The target is a bacteriocin-protection protein from Bacteroidota.

Target sequence: METNKGVATFYAKTRKQWRSWLEKHSAKETEIYLILHNKKSTAKSVTYPEAVEEALCFGWIDSFKNKRDDATAYQRFSPRKANSNWSPSNIERATRMTQEGLMTPAGQAAIDLAKERGRW

Starting binder: MIEDAIERAKEVALRDLRERRGLSEEEAEEEYASYVSYSDLLDLAERLLESSRGDEDRLARALFRELVKQFPGYDEQGSLRYFERFINQ

The predicted pose of the binder on its target:
Amino acid sequence: METNKGVATFYAKTRKQWRSWLEKHSAKETEIYLILHNKKSTAKSVTYPEAVEEALCFGWIDSFKNKRDDATAYQRFSPRKANSNWSPSNIERATRMTQEGLMTPAGQAAIDLAKERGRW
Amino acid sequence: MIEDAIERAKEVALRDLRERRGLSEEEAEEEYASYVSYSDLLDLAERLLESSRGDEDRLARALFRELVKQFPGYDEQGSLRYFERFINQ
């Protein structure tokens, strides 16, 4: 299994595949590097905006981005910390995901905690 | 240019965490990742691009100033002096 800095990696050809990974693993795993293809690549992947939106639905957040090669990057995702600040952009993303019916109980719990702690 | 400015701001922030806060490399990375989202930095950098006049150094400085505010116990003056020393080398 391919790793980056000793952490598992995952390739999602579609947004649905990334969401499926989150459904199966987000409650138990502590991090993942998602392999993302850029415009130079001959292959497809979930796009970065799509990946961020789905992660928020499960209480996860993006952080480090590392080069993999000329056509791809590793994007780290991990559970959002309890005291993490919510940016206006991520509030908008989470609000839209809720309106579209895509937010999960885990994602809503992260939102509720942020509101309780004044980080929203 | 935006990605390079984000990388510079990140590098300075991680170094600041190690040198001024005494964190190990792993501790500094975890602290950074706990409070800093790459997607948020992209959005912020786009908003700051005009005021930075497309200058990568100015953008990195502006990004660093906003980013360090995310850390618990942040010391704005100490962090800004640290960034100025780093970029003037």
């Amino acid at each position: 299994m391919e790793t980056n800095k000793g952490v598992a990696t995952f390739y999602a050809k579609t947004r649905k595949q990334w969401r499926s990974w989150l459904e199966k693993h987000s409650a138990k795993e502590t991090e993942i590097y998602l392999i993302l293809h850029n415009k130079k690549s001959t292959a497809k992947s979930v796009t970065y905006p799509e990946a961020v939106e789905e992660a928020l639905c499960f209480g996860w957040i993006d952080s480090f981005k590392n080069k993999r090669d000329d056509a791809t990057a590793y994007q780290r995702f991990s559970p959002r910390k309890a005291n993490s600040n919510w940016s206006p952009s991520n509030i908008e993303r989470a609000t839209r995901m809720t309106q579209e019916g895509l937010m999960t109980p885990a994602g809503q719990a992260a939102i509720d905690l942020a509101k309780e702690r004044g980080r929203w | 240019m935006i990605e390079d400015a984000i990388e510079r701001a990140k590098e300075v922030a991680l170094r600041d965490l190690r040198e001024r806060r005494g964190l190990s490399e792993e501790e500094a990375e975890e602290e950074y990742a706990s409070y800093v989202s790459y997607s948020d930095l992209l959005d912020l950098a786009e908003r700051l691009l005009e005021s930075s006049r497309g200058d990568e150094d100015r953008l990195a400085r502006a990004l660093f100033r906003e980013l360090v505010k995310q850390f618990p116990g942040y010391d704005e003056q100490g962090s800004l002096r640290y960034f100025e020393r780093f970029i003037n080398q």

All structures and binding outcomes here are computer predictions rather than measurements.

## Candidate 1: K10R/S39F

Binder Lys10 lay against target Phe64. Binder Ser39 touched target Tyr48 and Val52, hydrogen-bonding to Asp62 through its side chain and to Tyr48 and Asp62 through its backbone. Predicted affinity was essentially unchanged, and the starting design remained the reference, the best so far. Arg10 still met Phe64. Phe39 kept the backbone bonds and reached target Pro49 and Arg93, perhaps offsetting the lost hydroxyl.

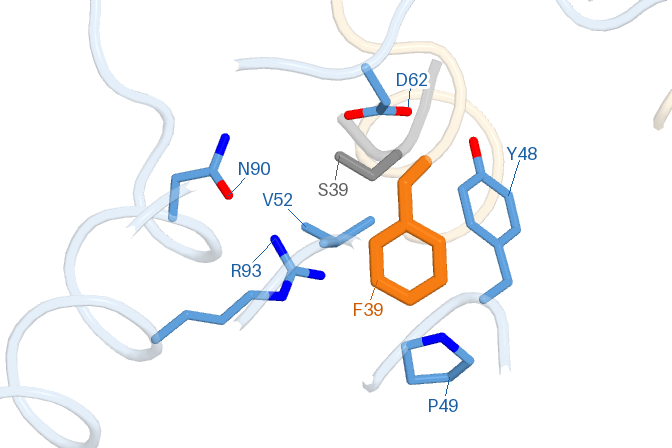
S39F near target Tyr48, Val52 and Asp62, with the old side chain gray, the new one orange and target residues blue. These views use one predicted model apiece and draw its polar contacts as dashes; some don't hold up in repeat predictions, and the text doesn't count them.

## Candidate 2: E29D/D40E

Binder Glu29 rested on target Phe64, and binder Asp40 hydrogen-bonded to target Ser87 and Asn90. Computed binding held level, so neither substitution was kept. The longer Glu40 gained a salt bridge to target Arg80 and contact with Trp86, while binder Tyr35 left target Asn83. Gain and loss may have cancelled.

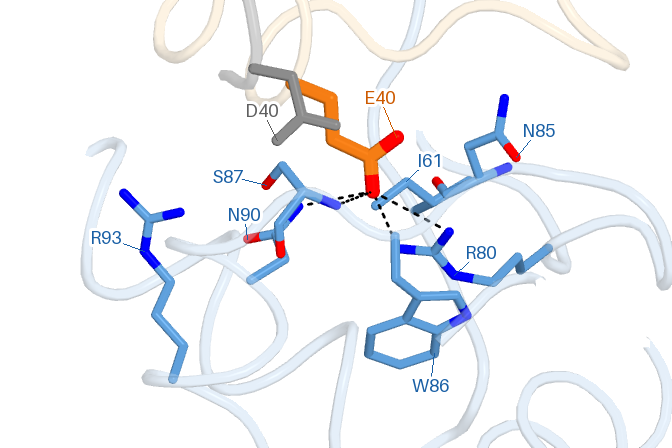
D40E with target Arg80, Trp86, Ser87 and Asn90.

## Candidate 3: S34T/S37E

Binder Ser34, in helix 2, touched target Lys81. Ser37, in the following loop, contacted target Ile61 and hydrogen-bonded to Asp62. The pair was predicted to boost binding and became the reference.

Thr34 made a backbone hydrogen bond to target Ser84. Glu37 formed a salt bridge with target Arg80 and hydrogen bonds to Ser87 and Asn90. A carboxylate suits this cluster of donors and plausibly outweighed losses such as the bridge from binder Glu30 to target Arg76, though neither substitution was tested alone.

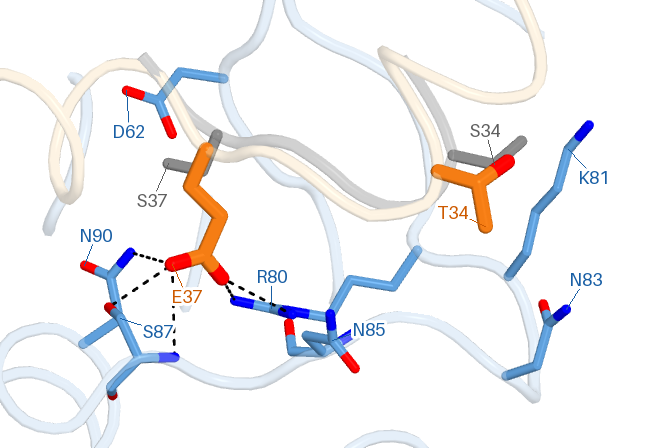
S37E and S34T with target Arg80, Lys81, Ser87 and Asn90.

## Candidate 4: E3R/V36H

Binder Glu3, in helix 1, formed a salt bridge with target Lys65, while binder loop residue Val36 grazed target Asp62 and Ser63. Predicted affinity fell sharply, and the pair was dropped. No reliable bound arrangement emerged. Arg3 may have repelled Lys65, or histidine may have fitted the loop poorly.

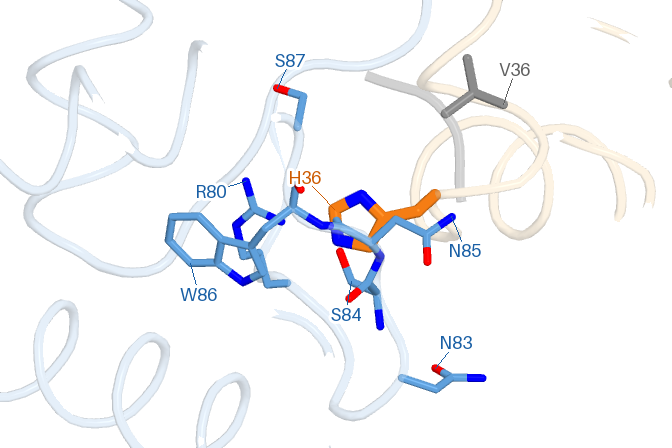
V36H laid onto the reference pose, near target Asn83, Ser84 and Asn85.

## Candidate 5: Y32H/S39E

Binder Tyr32 lay against target Phe64, and binder Ser39 now hydrogen-bonded to target Asn90 as well as Tyr48 and Asp62. Computed binding went down steeply, and the reference stood. The model could not place this binder with confidence. Glu39 would bring negative charge beside Asp62, and His32 would offer Phe64 a smaller, more polar ring; either could have contributed.

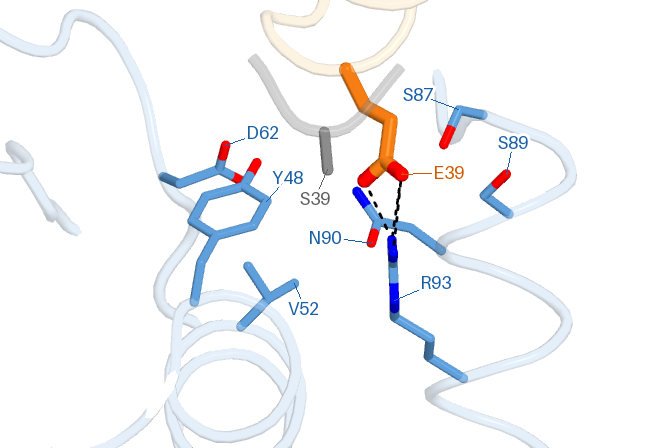
S39E with target Tyr48, Asp62 and Asn90.

## Candidate 6: E30W/Y35I

In binder helix 2, Glu30 paired with target Lys81, and Tyr35 touched and hydrogen-bonded to target Asn83, with a backbone bond to Asn85. These substitutions were predicted to diminish binding greatly and were discarded. The docking was uncertain, but replacing two polar groups with hydrophobic ones probably suited this polar target loop badly.

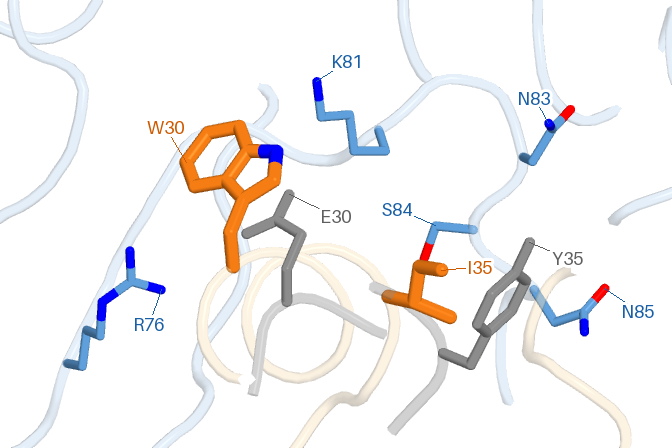
Y35I and E30W with target Lys81, Asn83 and Asn85.

## Candidate 7: E29R/E66R

Binder Glu29 touched target Phe64, whereas Glu66, in binder helix 4, had no lasting target contact. Predicted affinity rose, and both arginines entered the reference.

Arg29 stayed on Phe64, and Arg66 remained uninvolved. Binder Gln70 gained a hydrogen bond to target Asn85, while binder Tyr35 lost one to Asn83. Arginine can lie favorably against an aromatic ring, but the contacts did not establish which substitution helped.

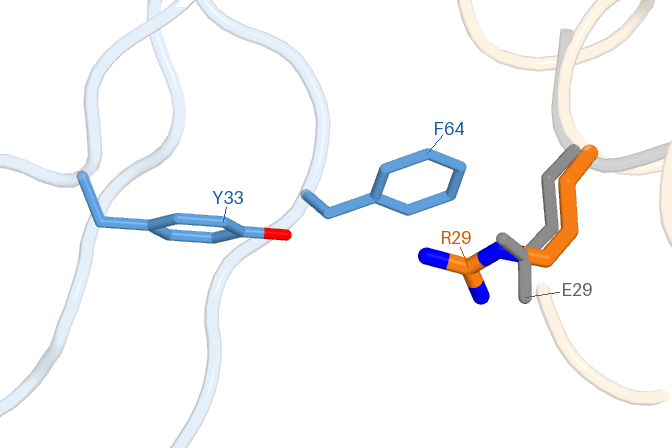
E29R with target Tyr33 and Phe64.

## Candidate 8: E30Q/E37Q

Binder Glu30 bridged to target Lys81. Binder Glu37 bridged to target Arg80, hydrogen-bonded to Ser87 and Asn90, and touched Ile61. With both converted to amides, computed binding went far down, and the glutamates stayed. Gln30 lost regular contact, and Gln37 held only Ile61 and Asn90. Since glutamine nearly matches glutamate in shape, the missing charge at one or both sites was the likely cause.

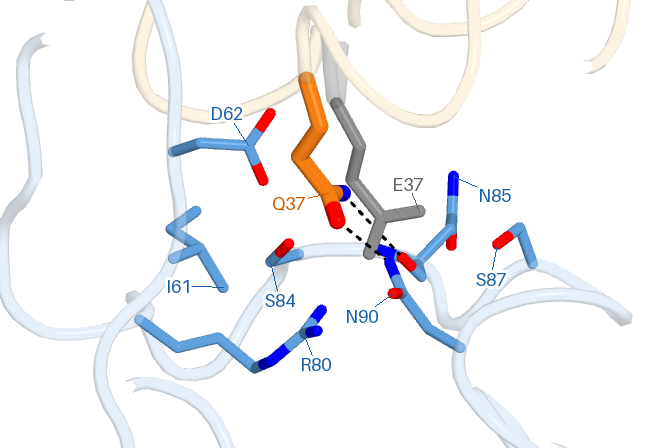
E37Q with target Ile61, Arg80, Ser87 and Asn90.

## Candidate 9: E3L/V36K

These substitutions replaced binder Glu3, the partner of target Lys65, and binder Val36, which brushed target Asp62 and Ser63. Predicted affinity fell heavily, and neither was retained. No dependable complex was obtained. As in candidate 4, the Lys65 salt bridge and the valine were removed together, so their importance could not be separated.

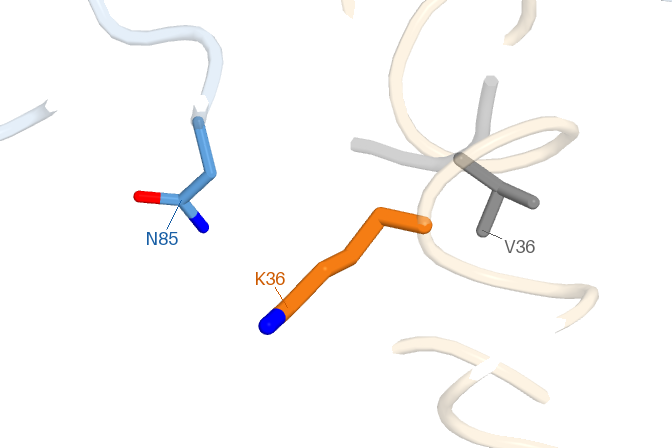
V36K near target Asn85.

## Candidate 10: Y32L/S39K

Binder Tyr32 contacted target Phe64, while binder Ser39 sat against target Val52, bonded to Tyr48, Asp62 and Asn90. The combination was predicted to diminish binding severely and was set aside. Its position on the target was unresolved. Leu32 removed an aromatic partner for Phe64, and Lys39 may have buried a charge near target Arg93. Bulk alone seemed a weaker explanation, since Phe39 had been tolerated in the starting design.

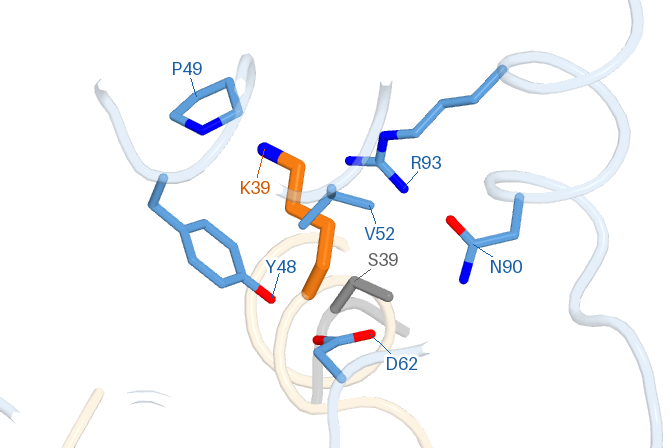
S39K laid onto the reference pose, with target Tyr48, Asp62 and Arg93.

## Candidate 11: A33I/E37I

Binder Ala33 touched target Phe64, and binder Glu37 engaged target Arg80, Ser87 and Asn90. Computed binding went down, leaving the reference in place. Ile33 still met Phe64, but Ile37 only rested on target Ile61 and Asp62. Binder Asp40 picked up hydrogen bonds to Ser87 and Asn90, apparently too little to replace the glutamate's network. Binder Arg29 also came close to the like-charged target Arg76.

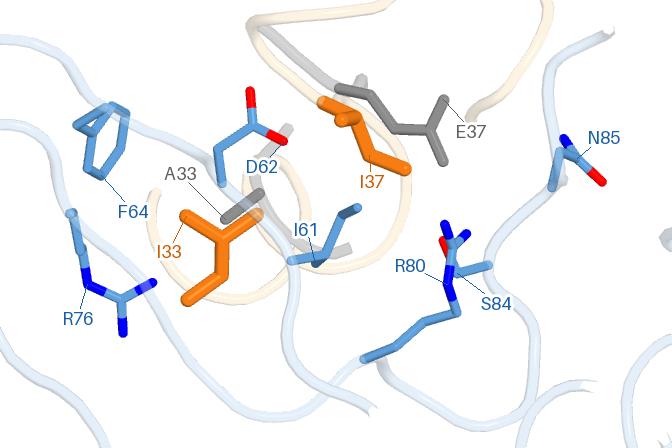
E37I and A33I with target Ile61, Asp62, Phe64 and Arg80.

## Candidate 12: Y32W/Y35T

Binder Tyr32 and Tyr35 lay against target Phe64 and Asn83, respectively. Predicted affinity fell substantially, so both tyrosines stayed. Trp32 still reached Phe64, but Thr35 made no consistent contact, and the bonds from binder Thr34 to target Ser84 and binder Gln70 to target Asn85 disappeared. A shorter residue at 35, or a bulkier one at 32, may have unseated the binder from this loop.

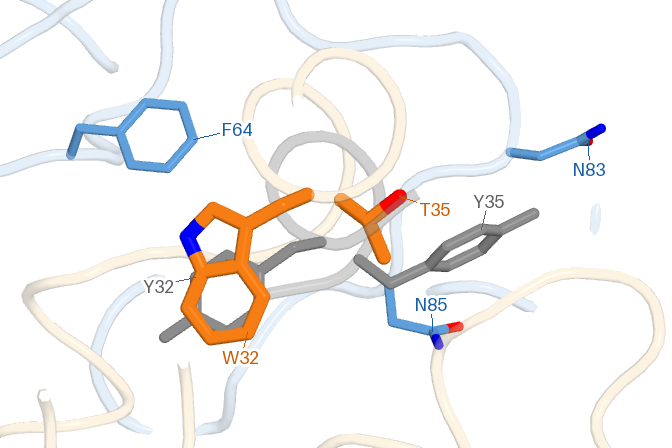
Y32W and Y35T with target Phe64, Asn83 and Asn85.

## Candidate 13: L42Q

Leu42, in binder helix 3, rested against target Tyr48. Its replacement was predicted to boost binding, and Gln42 joined the reference. Glutamine kept the Tyr48 contact without adding any, so the contacts did not explain the gain. Its polar tip may better suit a partly exposed position while its methylene groups still meet the ring.

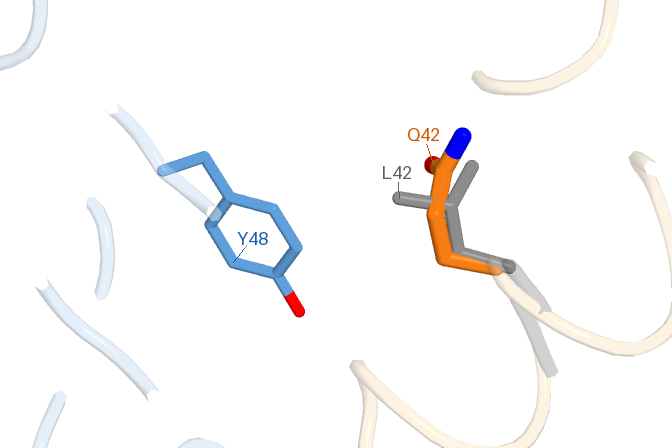
L42Q beside target Tyr48.

## Candidate 14: Y32A/T34I

Binder Tyr32 met target Phe64, and binder Thr34 touched target Lys81 with a backbone bond to Ser84. Computed binding went down markedly, and the pair was rejected. The model found no convincing placement. Alanine would remove most of the surface offered to Phe64, and isoleucine would put a larger, nonpolar group beside a polar loop.

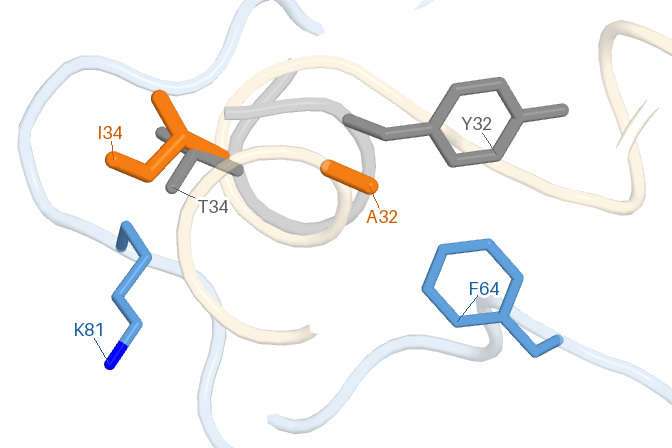
T34I and Y32A with target Phe64 and Lys81.

## Candidate 15: E7K/E37N

Binder Glu7 only skimmed target Lys65, while binder Glu37 held target Arg80, Ser87 and Asn90. Predicted affinity showed a large fall, and the reference was kept. Lys7 made no stable contact, and Asn37 merely touched target Asp62. Asparagine probably lacked both the reach and the charge for Arg80, although positive charge near Lys65 may also have hurt.

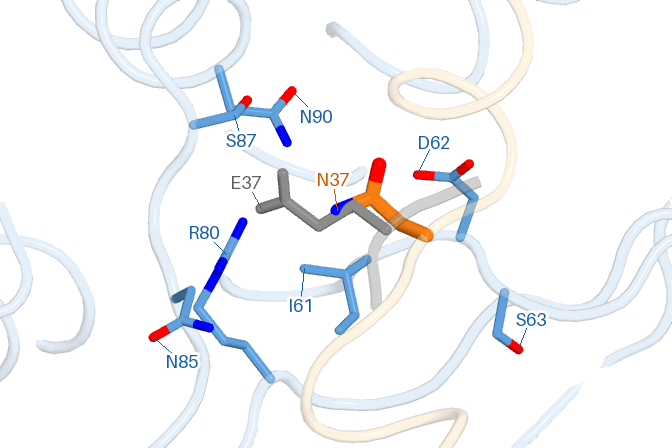
E37N with target Asp62, Arg80, Ser87 and Asn90.

## Candidate 16: S39D

Binder Ser39 hydrogen-bonded to target Tyr48, Asp62 and Asn90 and touched Val52. Aspartate alone was predicted to diminish binding drastically, so serine stayed. No trustworthy pose remained, plausibly because a carboxylate now faced Asp62. Together with the Glu39 and Lys39 candidates and the tolerated Phe39, this suggested a site that prefers uncharged side chains.

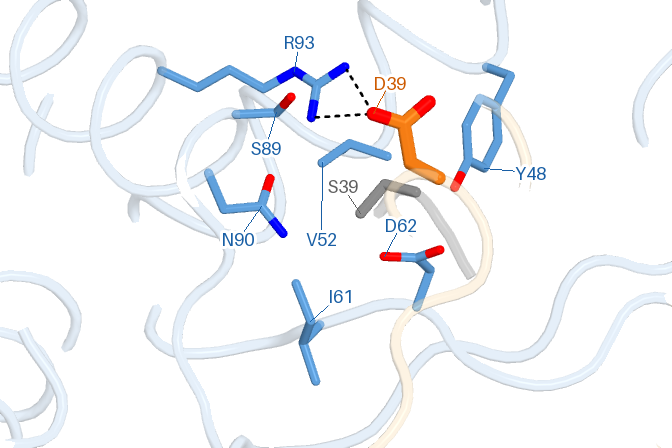
S39D with target Tyr48, Val52, Asp62 and Asn90.

## Candidate 17: R29K/E37D

Binder Arg29 lay on target Phe64, near the like-charged Lys5, and binder Glu37 bonded to target Arg80, Ser87 and Asn90. Both substitutions preserved charge. Computed binding went down sharply, and neither was adopted. Lys29 scarcely met Phe64, while Asp37 kept Ile61 and Asn90 on the target but lost Arg80 and Ser87. Being one methylene shorter, aspartate apparently could not span the site.

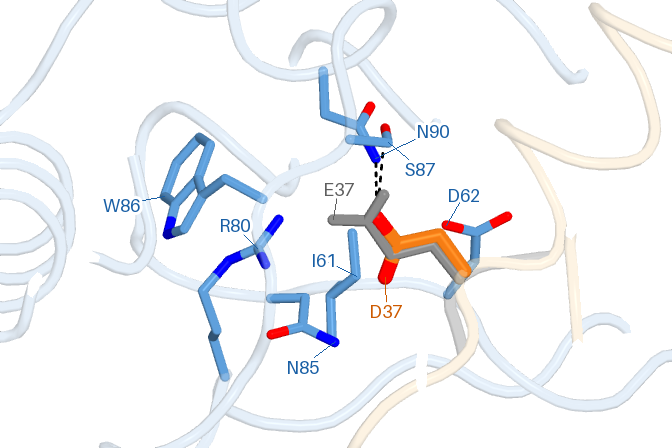
E37D with target Ile61, Arg80, Ser87 and Asn90.

## Candidate 18: A33G/E37M

Binder Ala33 sat against target Phe64, and binder Glu37 combined contact with target Ile61 with its polar bonds. Predicted affinity fell a long way, and the reference was unchanged. Gly33 only brushed target Ser63 and Phe64, and Met37 retained just Ile61. Methionine had the length but no carboxylate, and glycine may also have loosened helix 2.

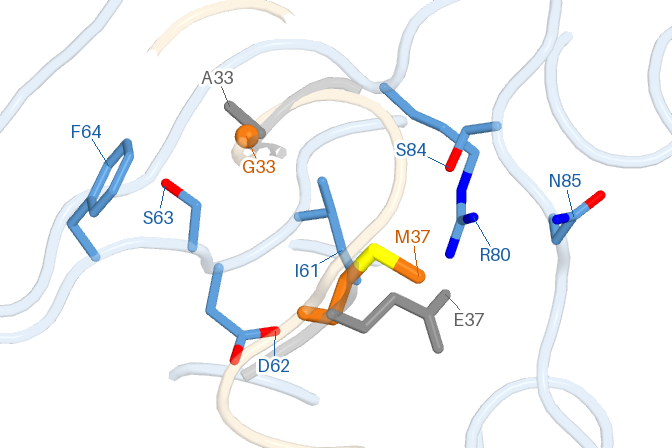
E37M and A33G with target Ile61, Phe64 and Arg80.

## Candidate 19: E37L/Q42N

Binder Glu37 was anchored to target Arg80, Ser87 and Asn90, and binder Gln42 touched target Tyr48. The pair was predicted to diminish binding strongly and was not carried forward. Leu37 contacted only target Ile61, and the shorter Asn42 slipped off Tyr48. Both losses probably contributed.

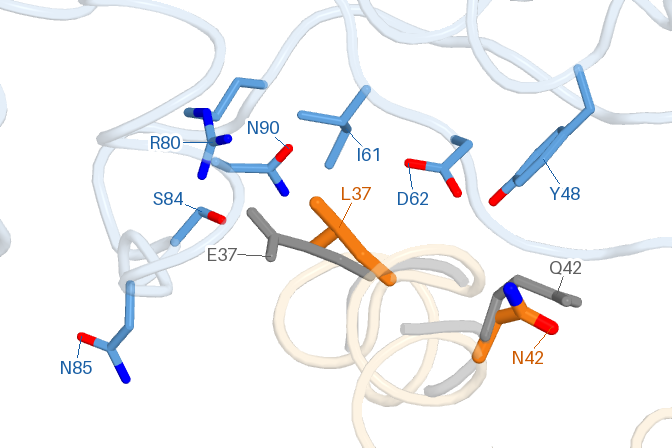
E37L and Q42N with target Tyr48, Ile61 and Arg80.

## The best design and what the target favors

Candidate 13 was the best overall, carrying E29R/S34T/S37E/L42Q/E66R. Its interface was modelled with confidence, and its predicted binding was far stronger than that of the starting design.

Final binder: MIEDAIERAKEVALRDLRERRGLSEEEAREEYATYVEYSDLQDLAERLLESSRGDEDRLARALFRRLVKQFPGYDEQGSLRYFERFINQ

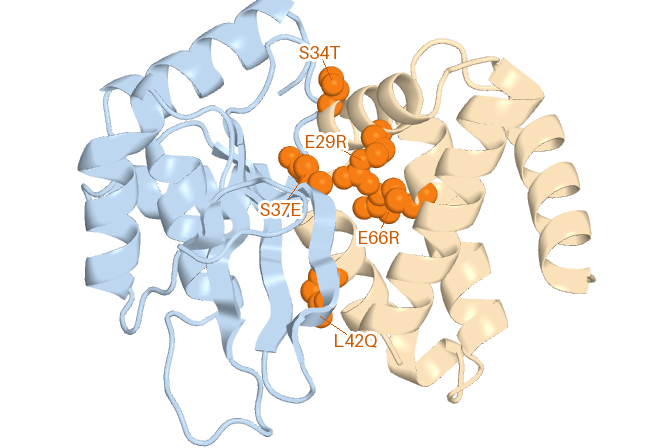
The final complex, with the target pale blue, the binder pale orange and side chains that differ from the start as orange spheres.

The predictions favored glutamate at binder position 37, with the charge and reach to join target Arg80, Ser87 and Asn90. Every candidate that replaced it lost predicted affinity, though each carried a second substitution. Position 39 favored an uncharged residue beside target Asp62, with serine supplying hydrogen bonds. At 42, glutamine was preferred to leucine against target Tyr48.

Binder Lys10, Arg29, Tyr32 and Ala33 surrounded target Phe64, while binder Thr34, Tyr35 and Gln70 held the target loop from Lys81 to Asn85. Binder Glu3 and Asp43 paired with target Lys65 and Arg93. Binder Tyr38, Asp40 and Asp43 completed the interface, though positions 38 and 43 were never varied.

The predictions argued against charge at binder position 39 and against shortening or neutralizing Glu37. Less decisively, because the substitutions came in pairs, they favored keeping binder Glu3, Glu30, Val36 and the tyrosines at 32 and 35.